# Side-chain changes in a minibinder for Mediator subunit 18

The target is Mediator of RNA polymerase II transcription subunit 18 from Chaetothyriales.

Target sequence: MHEFALYGQVSRDDHHRTLQQLAGYTRMQPQETVEIHLVFKPRTPAGLDHLPSAGGSQGVMQQDVQKLKTMLNAGLFYLQLVGEVVPDKPKGTENDEDVAMSNGDGDHAESDRSADEKSAVRWSLDFKDTPEPGKQPVSTRLVSRISMTDGDFVRFLDNFGYEYVSRYIVVGSKFYDHDTTLFVHKVLRLSQISADEAVRDTSFLPNITELPELDGSGGYTIQASIDVVDGNNPELKERATRQLLALKEALKQAVDLTPGDRLSLDTRVPVTSTRTQ

Starting binder: MNFDVDSIKNIEEVIEVMEEIVEENPDDDDGSVRLLRTLLIYLKINKGKLDPEYVISEFKIFLKAFLSR

Co-folded model of the target and the binder:
């Protein structure tokens, strides 16, 4: 899947006005969004640097190891577990009798096993490549989002050579226009705890507005994005590009949408030969 | 790709399934396959250091999610 995107900045003072302009443009109210981001970094495999040079009966094995090392170096990206906080119930449409009857019908047979409780945070394993090089009219990058409904993905990532680094919160407002998602958001800081604790921790939600911002300016980022399954298809690429550029033009009085800085979007990690454990 | 996920019994079978998926997707245009390729490399390098029972159980869960993407 490919992500086509444009980025902009929204000052704290312009935030409310920008949301009103986006609501008017999209003809929808903002969808409030809270995302929990757990960041993972690949470990440099300690044994890879200590493998013997070519010689004796292991000469073919050494060529295979060098191939694996080259492939691994090309694939050393940060990964994220991203948890979308799902509202208990959407207000105005799903507070009717059917939801109440559904909850009442069998609660005694099923001890507190609620789909809402298990989906209170919807986790995905997210990968994003570095954007394609060169001057592009929109930012384009390879992406993956794998929904995680079961299992211990923190332990999975640890076993597959990923080290937990940190967590942060993304809060913001989403709007939808044709194939485009518009997301006006800011990043909040949290205390650092273990990954196992972090995947279960929702204690910050009641006081989320009191959390310190990562960027002290108090500004917001706006992202306009389209996901395309076959982003190498010229027709689909051109359609996504055309929609985003039309959106850029339509919103130019509110926000300056640009492809952004490729280096600031880089998710790669340098390989180090001195890293042990 | 016709995998019986529940029939996987050892790390060697995990590797074979991952290799088959990677080989059937030679174009580097699927982010999930690129992620799978990275995980495969780590598994090959570290398989002697990993708990086989735990790797197999977690990989089965991941593979079901991957095939349903």
């Amino acid at each position: 899947m490919h992500e086509f995107a444009l980025y902009g900045q929204v000052s704290r003072d312009d935030h409310h006005r920008t949301l009103q302009q986006l609501a008017g443009y999209t003809r929808m109210q903002p969808q409030e969004t809270v995302e929990i981001h757990l960041v993972f970094k690949p470990r440099t495999p300690a044994g890879l640097d200590h493998l013997p040079s070519a010689g004796g009966s292991q000469g073919v094995m050494q060529q295979d190891v060098q191939k694996l090392k080259t492939m691994l170096n090309a694939g050393l990206f940060y990964l994220q577990l991203v948890g979308e906080v799902v509202p208990d119930k959407p207000k105005g449409t799903e507070n009717d009798e059917d939801v109440a009857m559904s909850n009442g019908d069998g609660d005694h047979a099923e001890s507190d096993r609620s789909a809402d409780e298990k989906s209170a945070v919807r986790w995905s394993l997210d990968f994003k490549d570095t954007p394609e090089p060169g001057k592009q009219p929109v930012s384009t990058r390879l992406v993956s989002r794998i929904s995680m409904t079961d299992g211990d993905f923190v332990r999975f990532l640890d076993n597959f050579g990923y080290e937990y680094v940190s967590r942060y919160i993304v809060v913001g407002s989403k709007f939808y226009d044709h194939d485009t998602t518009l997301f006006v958001h800011k990043v909040l800081r949290l205390s650092q705890i273990s990954a196992d604790e972090a995947v279960r921790d929702t204690s910050f939600l009641p006081n989320i507005t009191e959390l310190p911002e990562l960027d002290g300016s108090g500004g917001y980022t706006i992202q306009a994005s389209i996901d395309v399954v076959d982003g190498n298809n010229p027709e689909l690429k051109e359609r996504a590009t055309r929609q985003l550029l039309a959106l850029k033009e339509a919103l130019k009085q509110a926000v300056d949408l640009t492809p952004g800085d490729r280096l600031s979007l880089d998710t790669r990690v340098p390989v180090t030969s001195t890293r042990t454990q | 790709m016709n995998f019986d996920v529940d029939s996987i019994k050892n790390i060697e079978e995990v590797i074979e399934v991952m290799e088959e998926i990677v080989e059937e997707n030679p174009d580097d245009d699927d982010g999930s396959v690129r992620l799978l390729r990275t995980l495969l490399i780590y598994l090959k390098i570290n398989k002697g250091k990993l708990d086989p029972e735990y790797v197999i159980s977690e990989f089965k869960i991941f593979l079901k999610a991957f095939l349903s993407r």

All structures here are computed, and their consequences for binding are predictions that no experiment has checked.

Trial 1. The first change is L39H/A65K. Binder L39, in helix 2, rests against target F156 and F160, while A65, in helix 3, only grazes target I146, S147 and M148. The variant ranks far worse than the starting design, which remains the current lead. No reliable bound arrangement emerges. A polar histidine may suit the phenylalanine patch poorly, but its effect cannot be separated from the lysine's.

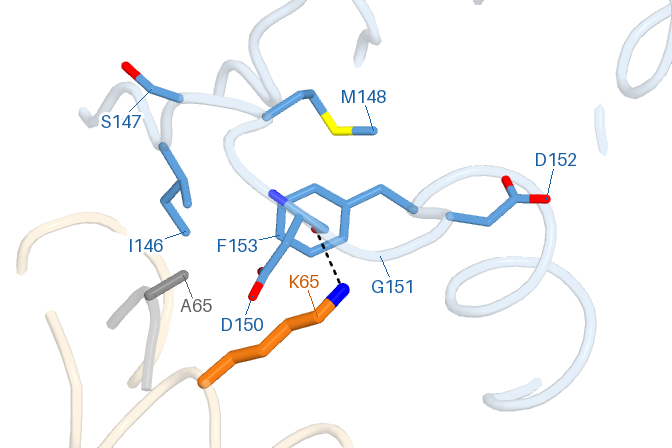
Binder A65K, with the old side chain in gray, the new one in orange and target residues, including I146, S147 and M148, in blue. These views use one predicted model apiece and draw its polar contacts as dashes; the text goes by what most predictions agree on, which may be fewer bonds.

Trial 2. L39W alone replaces the binder leucine lying against target F156 and F160. The design ranks worse. Tryptophan keeps those partners and reaches target L125 and Y162, but binder Y42 loses its hydrogen bond to the backbone of target R43. The bulky ring probably gains its contacts by shifting the rest of helix 2.

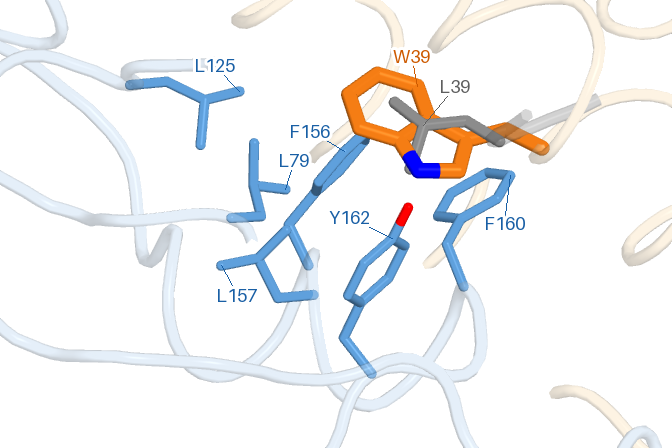
Binder L39W among target L125, F156, F160 and Y162.

Trial 3. L35N substitutes an amide for the helix 2 leucine that meets target L79 and L125. It ranks far worse, and the binder cannot be placed with confidence. Asparagine is close to leucine in size, so the likely cost is burying a polar group among side chains that offer no hydrogen bonds.

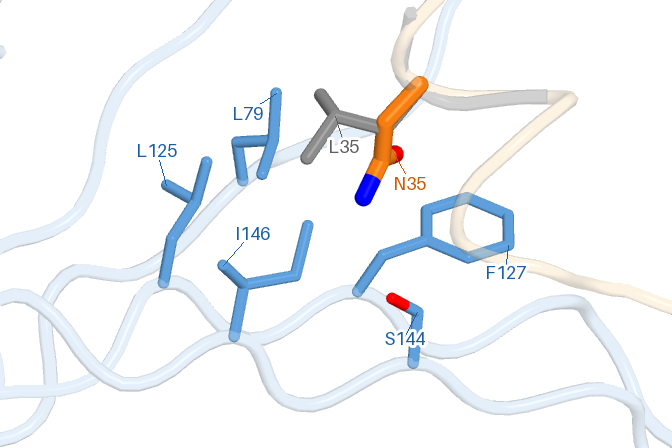
Binder L35N beside target L79, L125 and F127.

Trial 4. D29A/D30K alters neighboring aspartates in a binder loop. Both skim target M1 and L142, and D29 also brushes target H2 and N232. The pair ranks far worse. The new residues only graze target L142, and binder S32 loses its hydrogen bond to target S144. Removing negative charge and adding positive charge may unsettle the start of helix 2, though either change could be responsible.

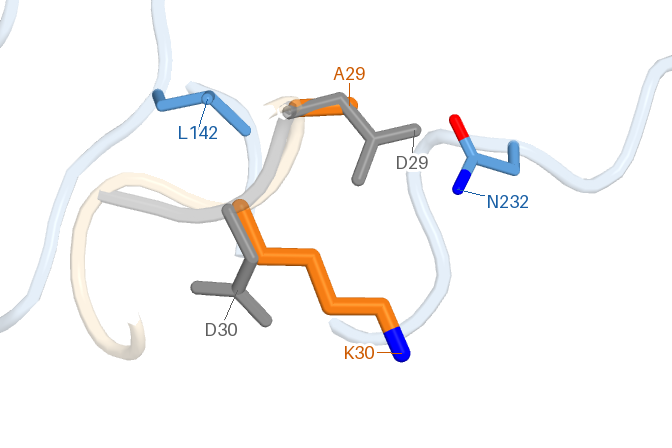
Binder D29A/D30K near target L142 and N232, with the old binder overlaid on the new pose.

Trial 5. Y54W enlarges the helix 3 ring that leans on target R155 and N159. The ranking is essentially unchanged, and the change is not kept. Tryptophan retains those neighbors and adds target F156, suggesting that this site has room for a larger ring but little use for it.

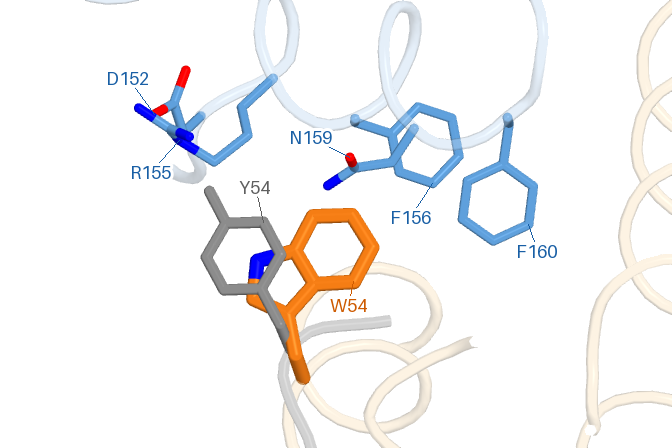
Binder Y54W beside target R155, F156 and N159.

Trial 6. R34V/F66D changes helices 2 and 3 together. Binder R34 lies along target F127 and L142 and forms a salt bridge with target D129, whereas F66 scarcely reaches target I146. The result ranks far worse, with no dependable model of the complex. Valine cannot supply the salt bridge, a plausible cause, but the new aspartate could also disturb the binder's own packing.

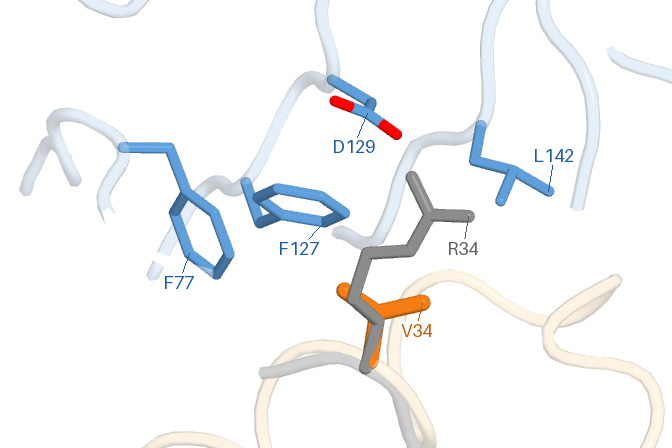
Binder R34V with target F127, D129 and L142.

Trial 7. D29E/A65T enlarges peripheral binder residues: D29 lightly touches target M1, H2, L142 and N232, and A65 skirts target I146 through M148. This combination ranks worse. Glutamate settles against target N232 and threonine against target I146 and S147, while binder I45 parts from target P45 and binder V55 from target F160. Closer contact at the rim may come at the expense of hydrophobic packing elsewhere.

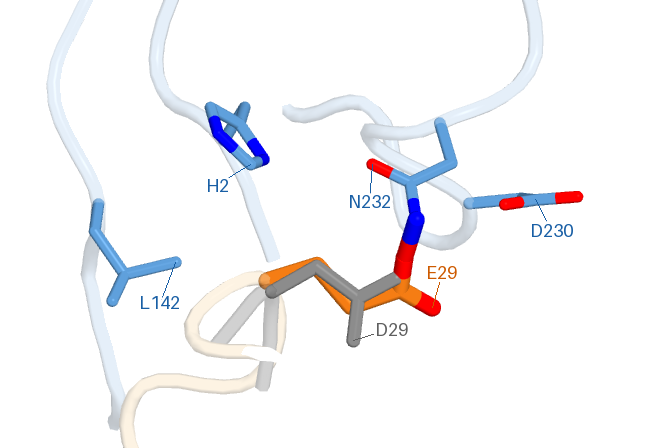
Binder D29E near target H2, L142 and N232.

Trial 8. E58D shortens a helix 3 side chain that touches target D152 and F156 and hydrogen-bonds to the D152 backbone. The design ranks far better and becomes the current lead. Aspartate stays against F156 but trades the backbone bond for a salt bridge with target R155. Binder M18, V55 and F62 gain contacts with target F160, N159 and M148, respectively. The shorter acid probably pairs with the arginine while letting the helix sit more snugly.

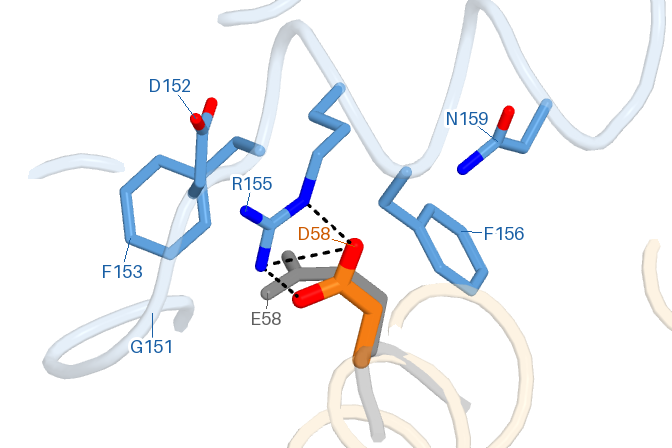
Binder E58D beside target D152, R155 and F156.

Trial 9. D30L/D58Q replaces binder D30, which grazes target L142, and D58, the partner of target R155. Against the current lead, it ranks far worse. Leucine remains marginal, and glutamine touches target F156 without a salt bridge. Hydrogen bonds from binder D29 to target N232 and from binder S32 to target S144 also disappear. The lost charge pair likely matters, although the loop change may contribute.

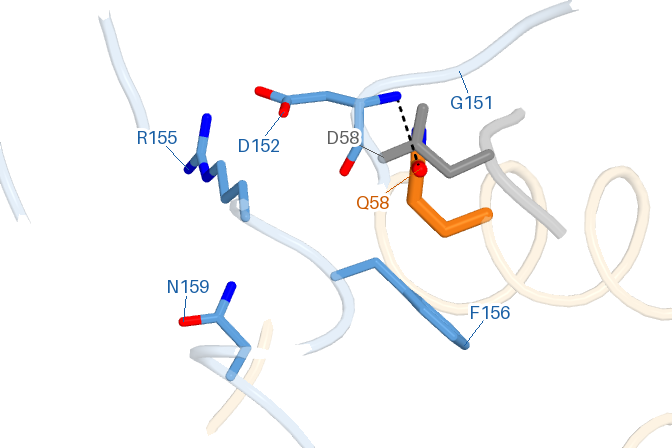
Binder D58Q with target R155, F156 and N159.

Trial 10. R34Y/L39H puts two rings on helix 2, where binder R34 engages target F127, D129 and L142, and L39 now meets target F156, F160 and Y162. The variant ranks far worse. Tyrosine contacts target F77 and F127 and hydrogen-bonds to the backbone of target G75, but the salt bridge is gone. Histidine keeps the leucine's neighbors. The missing charge, the burial of a polar ring, or both may account for the result.

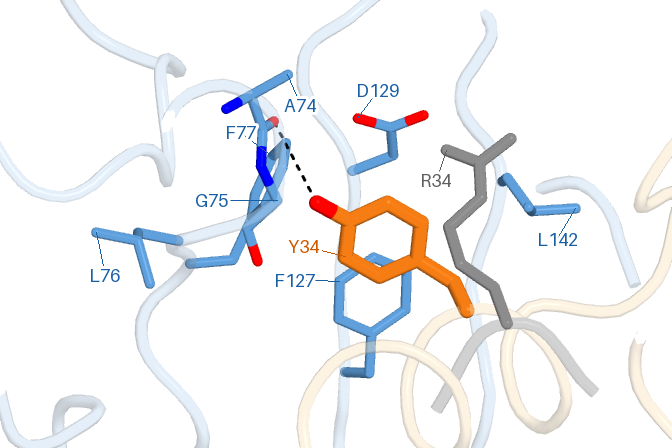
Binder R34Y among target G75, F77, F127 and D129.

Trial 11. R69Q changes the binder's last residue, which has no lasting contact with the target. It ranks level with the current lead and is set aside. Glutamine only brushes target S144, R145 and I146, so the terminus probably contributes little with either side chain.

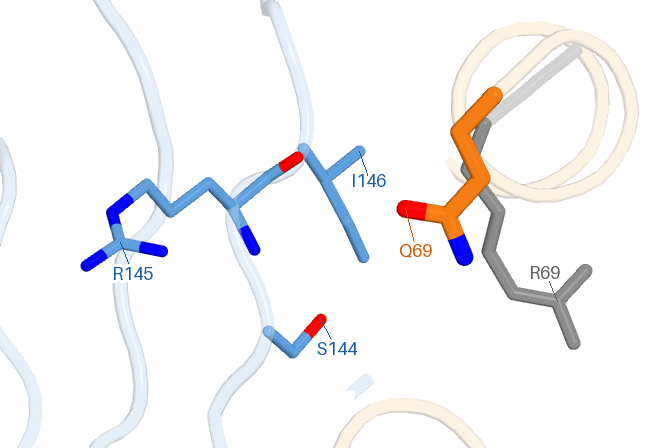
Binder R69Q near target S144, R145 and I146.

Trial 12. I45L/Y54E pairs a change in helix 2 with one in helix 3. In the current lead, binder I45 has no steady partner and Y54 leans on target R155. The pair ranks better and joins E58D in the current lead. Leucine reaches target P45 and L68, while glutamate stays against R155 and hydrogen-bonds to target N159. Leucine's branching may fit the nonpolar patch better, and an acid may suit the nearby arginine, but neither change is tested alone.

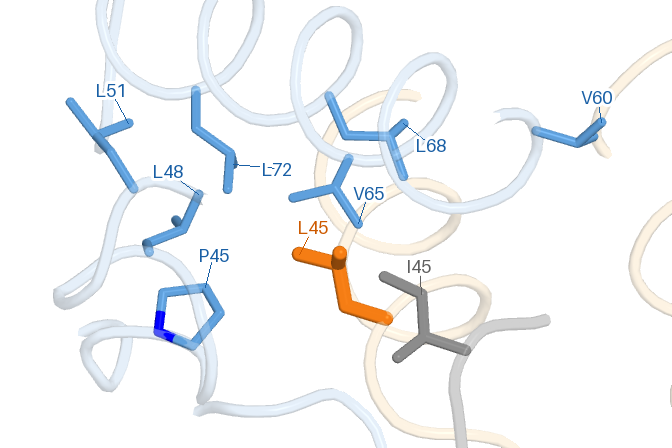
Binder I45L among target P45, L48 and L68.

Trial 13. S32Y/D58N replaces the binder serine that hydrogen-bonds to target S144 and the aspartate paired with target R155. The outcome is a far worse ranking. Tyrosine lies against target S144 and I146, and asparagine against target R155 and F156, but both polar interactions vanish. Simple contact apparently cannot replace them, though their separate shares are unknown.

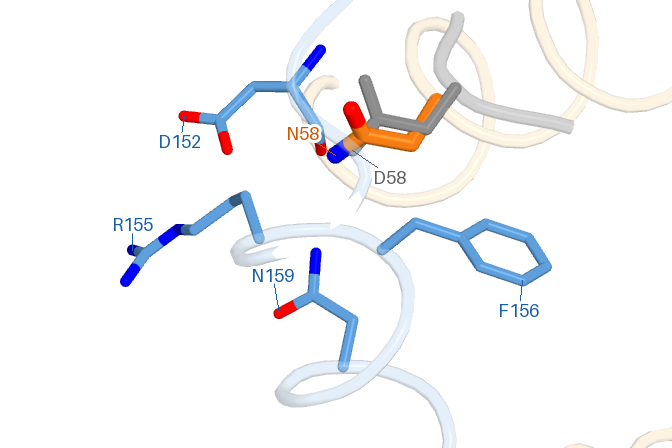
Binder D58N beside target D152, R155 and F156.

Trial 14. D29Y exchanges the binder loop aspartate that now hydrogen-bonds to target N232. The design ranks about the same, and the current lead stands. Tyrosine rests against N232 without the bond, suggesting that the bond is dispensable or that packing compensates for it.

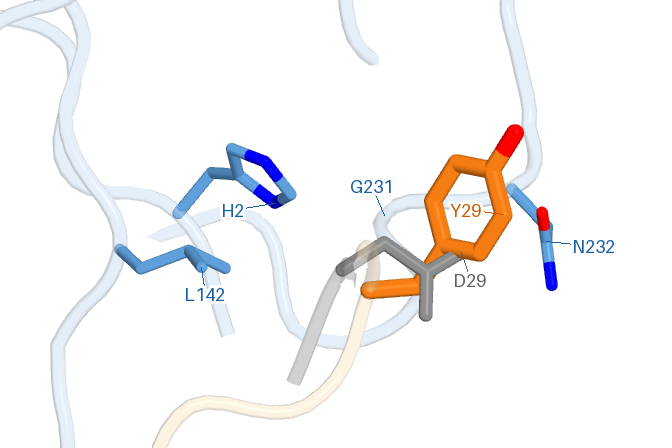
Binder D29Y near target H2, L142 and N232.

Trial 15. R34K/T38F alters successive turns of helix 2. Binder R34 pairs with target D129 alongside F127 and L142, and T38 touches target Y162. The ranking hardly moves, and neither change is kept. Lysine preserves the salt bridge, and phenylalanine spreads across target P42, L68, M71, L72, F77 and Y162. Losses elsewhere, including binder L35's contact with target L125, may offset this, but the contacts do not clearly explain the tie.

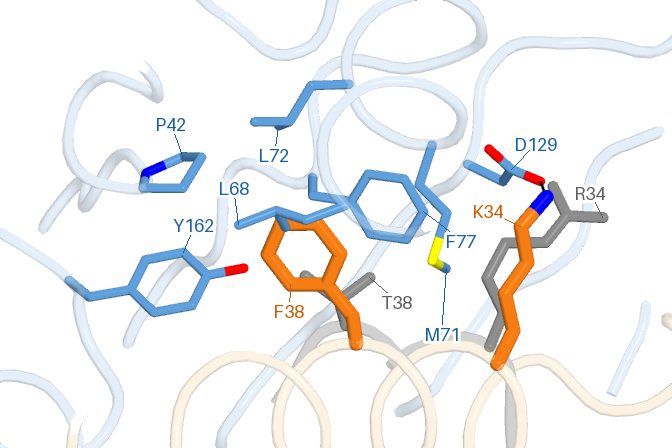
Binder R34K/T38F with target L68, M71, F77, D129 and Y162.

The best design overall carries I45L/Y54E/E58D. It ranks far better than the starting binder, and its interface is predicted with confidence.

Final binder: MNFDVDSIKNIEEVIEVMEEIVEENPDDDDGSVRLLRTLLIYLKLNKGKLDPEEVISDFKIFLKAFLSR

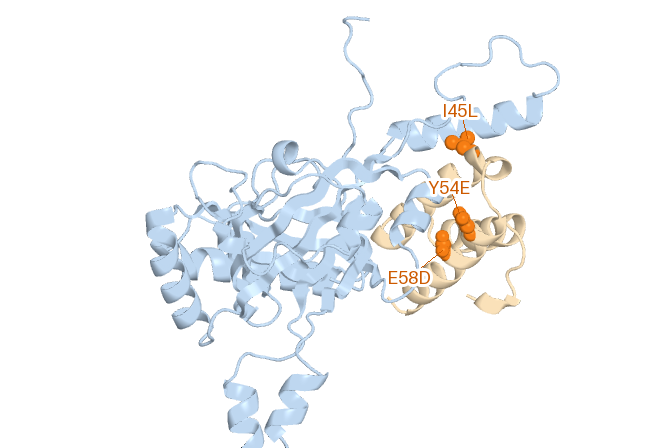
The final complex, with the target in pale blue, the binder in pale orange and the I45L/Y54E/E58D side chains as orange spheres.

For this target, the predictions favor a hydrophobic face on binder helices 2 and 3, bordered by well-placed polar groups. Leucine suits binder position 35, against target L79 and L125, and position 39, against target F156, F160 and Y162. Binder I41, Y42 and F62 extend this face in the models, although they are never varied.

The clearest predicted gain comes from aspartate at binder position 58, facing target R155. The best-ranked designs also keep a positive side chain at 34 for target D129 and serine at 32 for target S144. Leucine at 45 and glutamate at 54 are favored as a pair.

The predictions discourage asparagine at binder position 35 and tryptophan at 39. Paired changes also argue, less directly, against histidine at 39, neutral residues at 34 or 58, and replacing D30. Extra contact alone is a poor guide, since larger rings at 29, 38 and 54 are accommodated without a predicted gain in binding.